# Fitting a minibinder to eIF5A

The binder covers a patch of eukaryotic translation initiation factor 5A (eIF5A) made of strands, nearby loops and a small part of a helix, with both hydrophobic and acidic side chains. Every structure and every effect on binding described here is computed rather than measured.

Target sequence: MADEIHDDENFQTGDSGASSTFPKQCSALRKNEHALLKGRPCKIVEMSTSKTGKHGHAKVHLVGIDIFTGKKYEDVCPSTHNMDVPFVKRKDFQLMAINDDGYVALLDMDSFEEKSDLKLPDGELGQQIKDVFEKDESGILITVVSAMGEEAIMAYKNMPKD

Starting binder, 79 residues: MPSIREVKVIVEEWLARNPEAREMLRRGEGFDEAVDAITEAYKELVELSEREERQFRRFAKALLRRLHMKMQEAEAAAQ

The two are predicted to dock like this:
Amino acid sequence: MADEIHDDENFQTGDSGASSTFPKQCSALRKNEHALLKGRPCKIVEMSTSKTGKHGHAKVHLVGIDIFTGKKYEDVCPSTHNMDVPFVKRKDFQLMAINDDGYVALLDMDSFEEKSDLKLPDGELGQQIKDVFEKDESGILITVVSAMGEEAIMAYKNMPKD
Amino acid sequence: MPSIREVKVIVEEWLARNPEAREMLRRGEGFDEAVDAITEAYKELVELSEREERQFRRFAKALLRRLHMKMQEAEAAAQ
Repeated sequence: MADEIHDDENFQTGDSGASSTFPKQCSALRKNEHALLKGRPCKIVEMSTSKTGKHGHAKVHLVGIDIFTGKKYEDVCPSTHNMDVPFVKRKDFQLMAINDDGYVALLDMDSFEEKSDLKLPDGELGQQIKDVFEKDESGILITVVSAMGEEAIMAYKNMPKD
Repeated sequence: MPSIREVKVIVEEWLARNPEAREMLRRGEGFDEAVDAITEAYKELVELSEREERQFRRFAKALLRRLHMKMQEAEAAAQ
């Protein structure tokens, strides 16, 4: 019963989209964590603190890299204020097919359901996935990253043979 | 070319008719042999291009591996 309730809680997820972020005090953020910078989900790559604010209030300078686009963003936040931290999800799927329109058929290895709403990425990653998939019989895992209602294929790796 | 759902039905029906093969898969054996047999049985009914056959085989192997993992989970839970 308890195990079914836990599984059904994920299935009963009227709350799955209730919040795409959670608040965290700016001074509690650490390098390699995530923060919403200029509205974008970013990985924090640099932080520094300055005391240029009046009344002795410290300010935190944050530098982050957009997890989807790779673009650099910066922001300054009073150390006692909250910043939004995006929930970032990574999940591997088995690549089952690449369709002529560029969409892929992905297999969720846990639920065994098909996910088919993503395209191969443009550029080098997409070409590498296509090239490896056409040669490989043992299987390819695709890493899908999700944050802030955005999803993208970000990596691949070969499955172990048999 | 059948969808993943259709291949699932094809594989499950084949295994229901082939209990010895199902028992081999429970033990983690005979995956390639089962994929071969399922594929050739299906090709008796439907013409597949070379690309379609590779895709069918990939779907079938993924399903058989999934079935093996579910069987092992069930055995572990029963101990």

Each step makes substitutions in the parent, meaning the best design so far. Residues belong to the binder unless marked as the target's.

## 1. Arg58→Met + Leu63→Met + Arg66→Pro

All three positions lie in helix 4. Arg58 rests on target Met96 and Phe133, Leu63 and Arg66 touch target Phe112, and both arginines hydrogen-bond to the target backbone. Does this variant bind more or less avidly than the parent?

Result: Less avidly, by prediction. No reliable bound arrangement emerges. Proline may disrupt the helix, but the three effects cannot be separated.

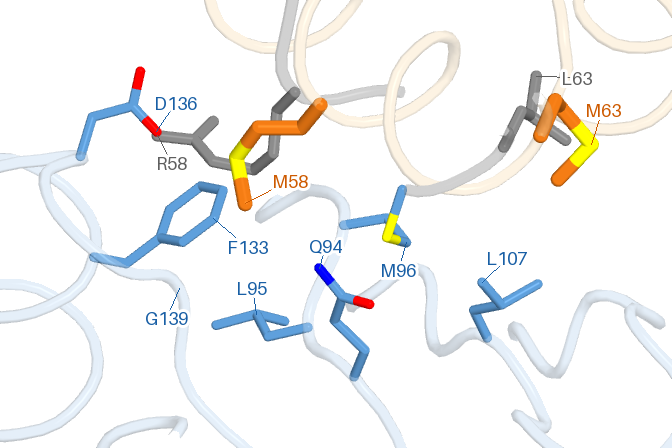
Arg58→Met + Leu63→Met near target Met96, Leu107 and Phe133, with old side chains gray, new ones orange and target residues blue. Here and below, any dashes link polar atoms that lie close in one sampled model; the text goes by what most predictions agree on, which may be fewer bonds.

## 2. Lys61→Asn

Lys61, in helix 4, has no lasting contact with the target. Does asparagine gain or lose affinity?

Result: Neither; predicted affinity is about the same, and the parent stays. Asn61 also finds no partner, which may explain the tolerance. Elsewhere, Ile4 now meets target Leu107.

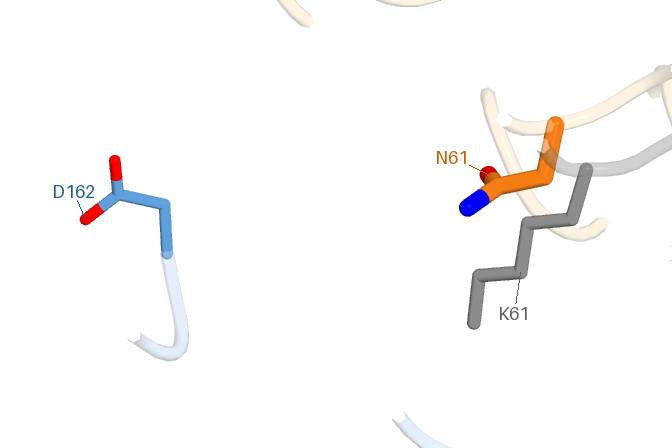
Lys61→Asn, shown with target Asp162.

## 3. Arg65→Glu

Arg65, in helix 4, forms a salt bridge with target Asp162. With the charge reversed, is the variant at least as good as the parent?

Result: Yes, it roughly matches it in the model, though it is not adopted. Glu65 makes no stable contact, so the bridge to the target's last residue probably contributes little.

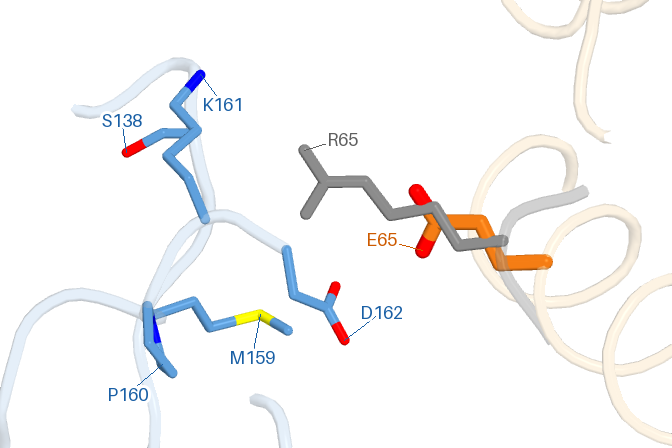
Arg65→Glu beside target Ser138, Met159 and Asp162.

## 4. Arg58→Tyr

Arg58 lies against target Met96 and Phe133 and hydrogen-bonds to the backbone of target Phe133 and Asp136. Does tyrosine make binding tighter or weaker?

Result: Weaker, as modelled. The complex cannot be placed with confidence. A broad, rigid ring may not fit where the flexible arginine does.

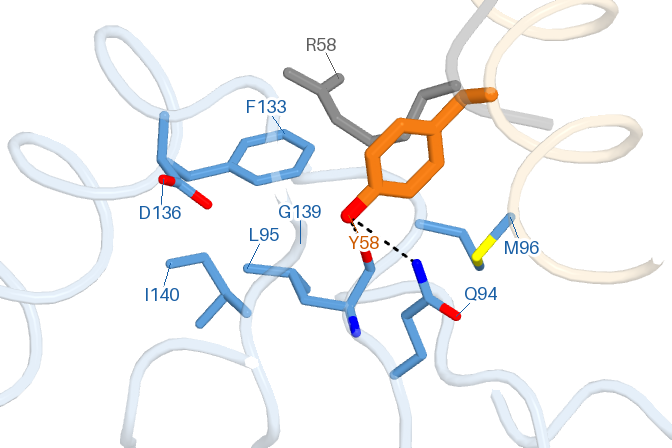
Arg58→Tyr among target Met96, Phe133 and Asp136.

## 5. Arg51→Lys

Arg51, in helix 4, pairs with target Asp100 and hydrogen-bonds to the backbone of target Ile98. Does lysine raise or lower affinity?

Result: Neither; computed affinity holds, and the parent keeps arginine. Lys51 only grazes target Ile98, suggesting that both polar links are dispensable.

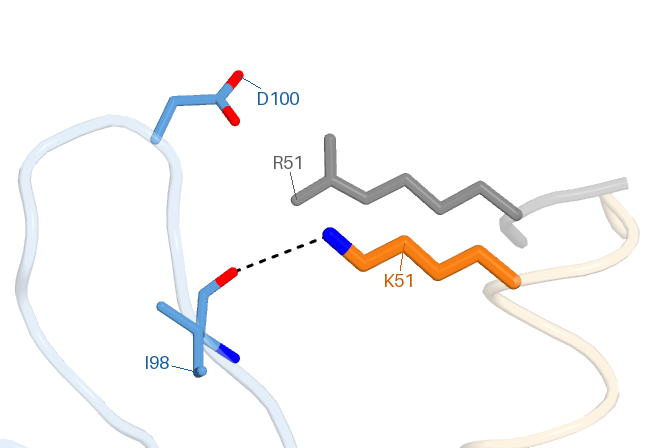
Arg51→Lys beside target Ile98 and Asp100.

## 6. Arg5→Gln + Lys61→Arg + Arg66→Phe

Arg5, in helix 1, and Lys61 lack steady partners. Arg66 touches target Phe112 and hydrogen-bonds to the backbone of target Asp110. Does this combination clear the bar set by the parent?

Result: Yes, it is predicted to surpass it by far and becomes the parent. Phe66 lies against target Ser111 and Phe112, while Gln5 and Arg61 make no lasting contact here. Aromatic packing is a plausible cause, but no substitution can be credited alone.

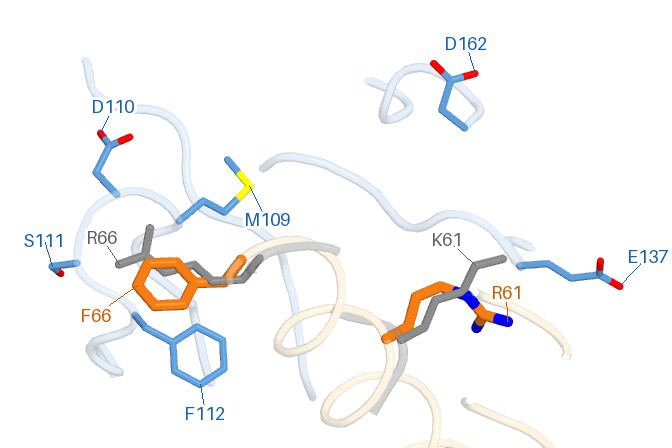
Lys61→Arg + Arg66→Phe, shown with target Ser111, Phe112 and Asp162.

## 7. Gln55→Leu

Gln55, in helix 4, lightly brushes target Met96 and Ala97. Does the leucine variant bind more or less avidly?

Result: Less avidly, the model says. The binder shifts: Leu55 and Arg51 meet target Phe133, Arg58 leaves that ring for target Gly139, and Phe59 reaches target Leu107. Leucine may draw the helix into a poorer position.

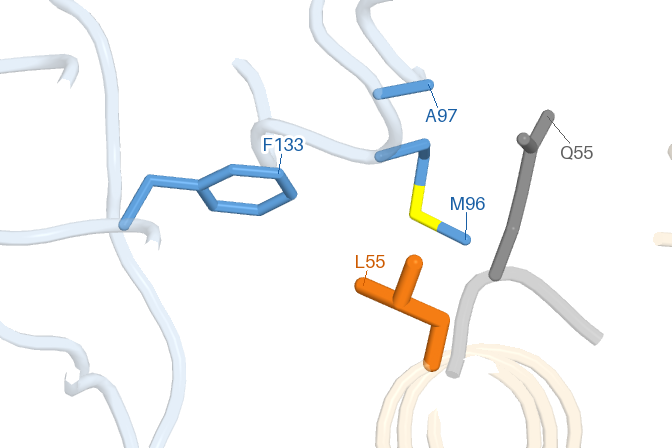
Gln55→Leu near target Met96, Ala97 and Phe133.

## 8. Phe66→Glu

Phe66 covers Ser111 and Phe112 of the target. Does glutamate gain or lose affinity?

Result: It loses predicted affinity. Glu66 still touches target Phe112, but Leu63 no longer does. A negative charge probably suits neither that ring nor the nearby target Asp110.

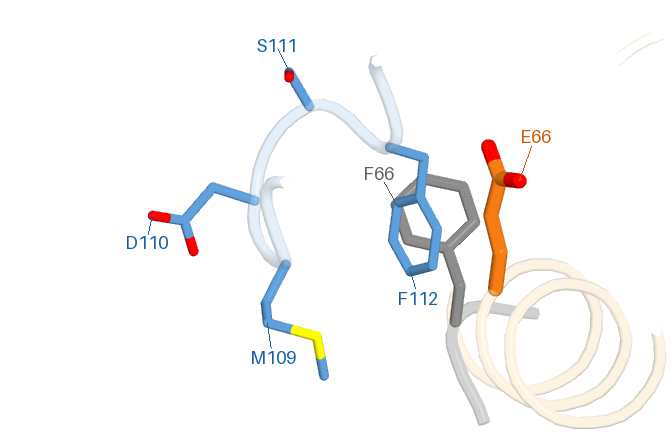
Phe66→Glu beside target Asp110, Ser111 and Phe112.

## 9. Ala62→Tyr

Ala62, in helix 4, sits just within reach of target Gln94, Met96, Leu107 and Phe112. Does the tyrosine variant measure up to the parent?

Result: No, its predicted binding falls far short. No dependable bound structure is found. Alanine seems to occupy a tight space, where a large ring would push the partners apart.

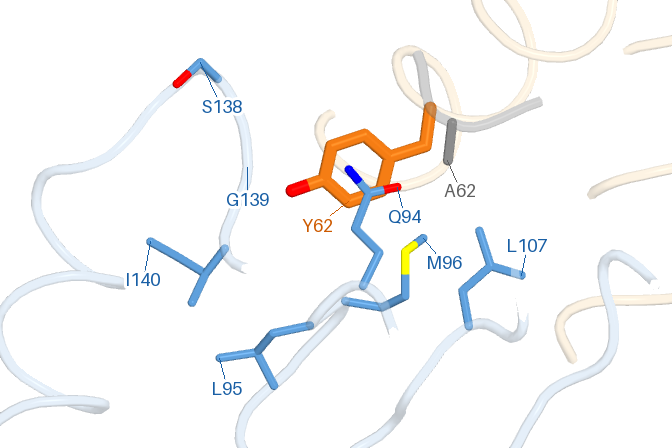
Ala62→Tyr facing target Gln94, Met96 and Leu107.

## 10. Ile4→Leu

Ile4, in helix 1, leans on target Phe112. Does leucine strengthen or weaken binding?

Result: Modelled binding is about equal, so Ile4 stays. Leu4 touches the same ring, suggesting that either hydrophobic shape serves.

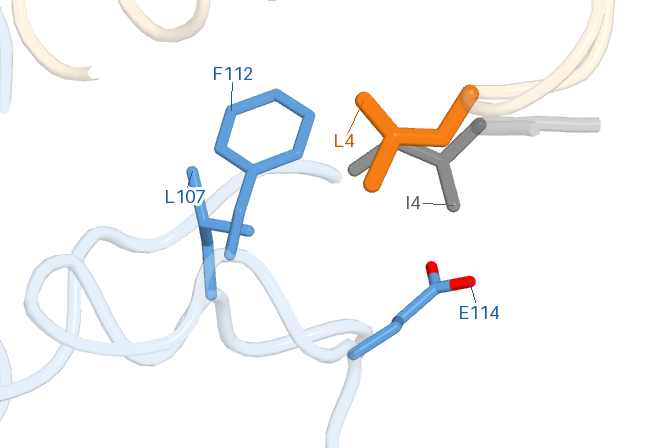
Ile4→Leu near target Leu107, Phe112 and Glu114.

## 11. Arg58→Asn

In this parent, Arg58 lies against target Phe133 and hydrogen-bonds to its backbone. Does affinity rise or fall with asparagine?

Result: Computed affinity falls. Asn58 only skims target Gln94 and Met96, and is probably too short and polar to replace the packing of arginine's hydrocarbon stem.

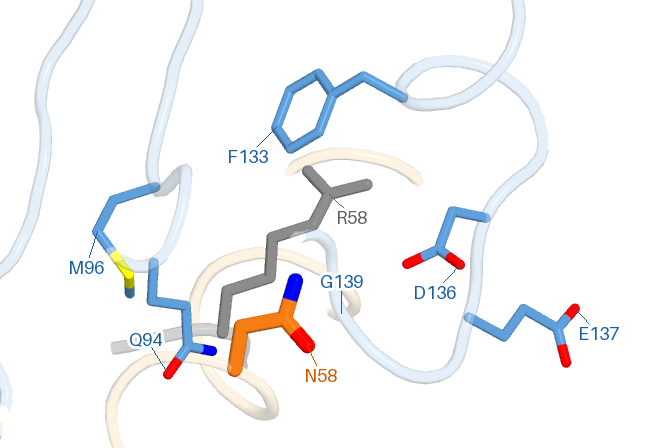
Arg58→Asn among target Gln94, Met96 and Phe133.

## 12. Phe59→Tyr

Phe59, in helix 4, presses on target Met96. With a hydroxyl added, is the variant at least as good as the parent?

Result: Yes, it is predicted to be better and is carried forward. Tyr59 keeps the contact, and Arg58 now also meets target Met96. Packing around the methionine may improve, though the contacts show no hydrogen bond from the hydroxyl to the target.

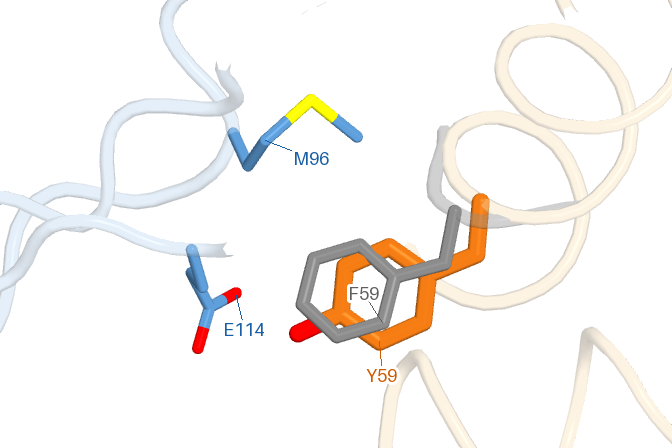
Phe59→Tyr beside target Met96 and Glu114.

## 13. Leu63→Ala

Leu63 rests against target Phe112. Does the alanine variant bind more or less avidly?

Result: More avidly, by prediction, making it the new parent. Ala63 still touches the ring, so the contacts alone do not explain the gain. A smaller side chain may relieve crowding.

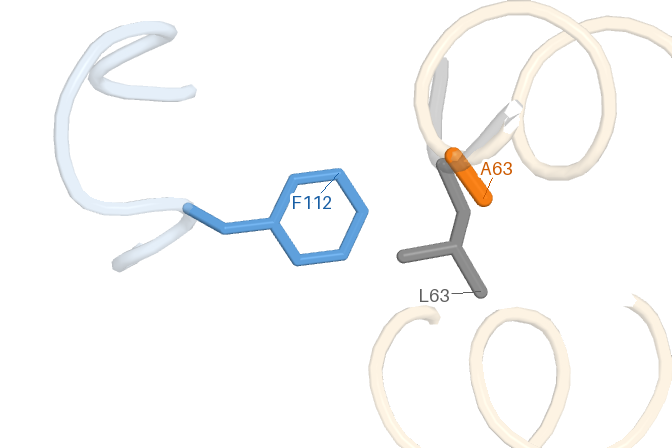
Leu63→Ala next to target Phe112.

## 14. Arg58→Leu

Arg58 now contacts target Met96 and Phe133 and forms a salt bridge with target Asp136. Does leucine gain or lose affinity?

Result: Neither; expected affinity is roughly conserved, and Arg58 stays. Leu58 keeps both packing contacts without the bridge, while Ile4 loses touch with target Leu107 and Glu114. Set beside tyrosine and asparagine, this suggests that a well-fitting aliphatic chain matters more here than charge.

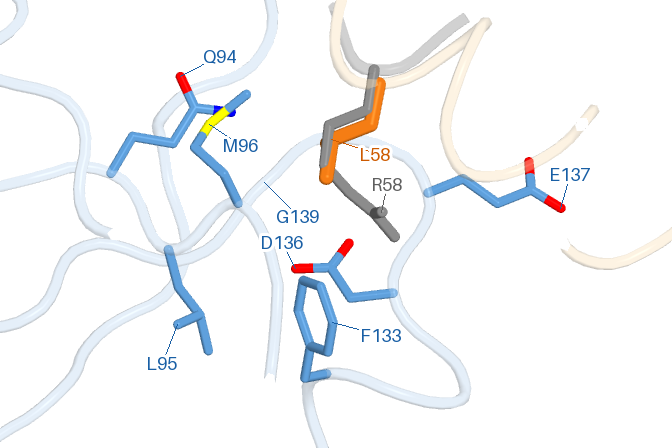
Arg58→Leu among target Met96, Phe133 and Asp136.

## 15. Phe31→Lys

Phe31, in helix 3, touches target Asp162. Does the lysine variant reach the parent's standard?

Result: Yes, its predicted binding about matches, and the parent is unchanged. Lys31 touches the same aspartate without forming a salt bridge, perhaps because that chain end is mobile.

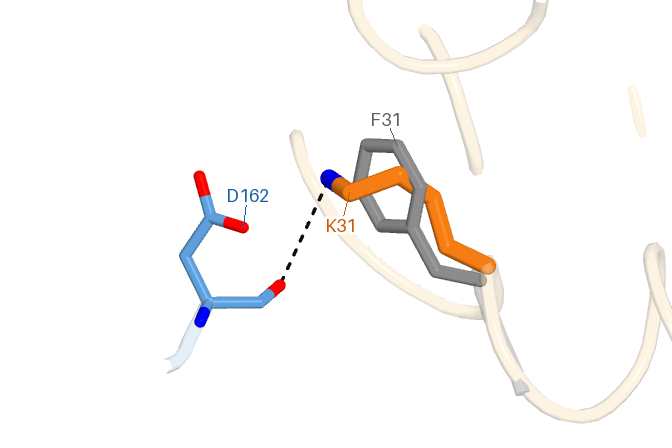
Phe31→Lys beside target Asp162.

## The overall best design

The best design carries Arg5→Gln + Phe59→Tyr + Lys61→Arg + Leu63→Ala + Arg66→Phe. Its interface is confidently modelled, and its predicted binding is far better than that of the starting binder.

Final sequence: MPSIQEVKVIVEEWLARNPEAREMLRRGEGFDEAVDAITEAYKELVELSEREERQFRRYARAALRFLHMKMQEAEAAAQ

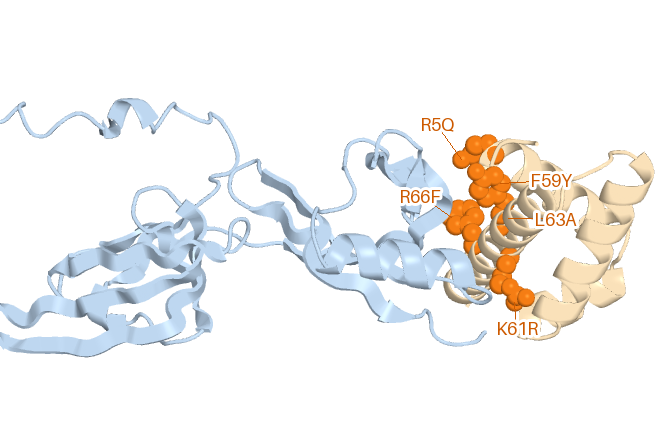
The whole final complex, with the target pale blue, the binder pale orange and side chains that differ from the start as orange spheres.

## What this target wants from a binder

The predictions favor helix 4 lying across target Met96, Phe112 and Phe133, supported by isoleucine or leucine at position 4 of helix 1. They prefer tyrosine to phenylalanine at 59, and phenylalanine to glutamate at 66. Between those rings, positions 62 and 63 do best with small alanines. Position 58 takes arginine or leucine, both able to pack against target Met96 and Phe133. Position 55 favors glutamine, which hydrogen-bonds to the backbone of target Met96 in the final model.

Individual salt bridges appear to matter less, and positions 31, 51, 61 and 65 tolerate the substitutions tried. The predictions argue against bulk at 62, tyrosine or asparagine at 58, leucine at 55, a negative charge at 66 and, less certainly, proline within helix 4.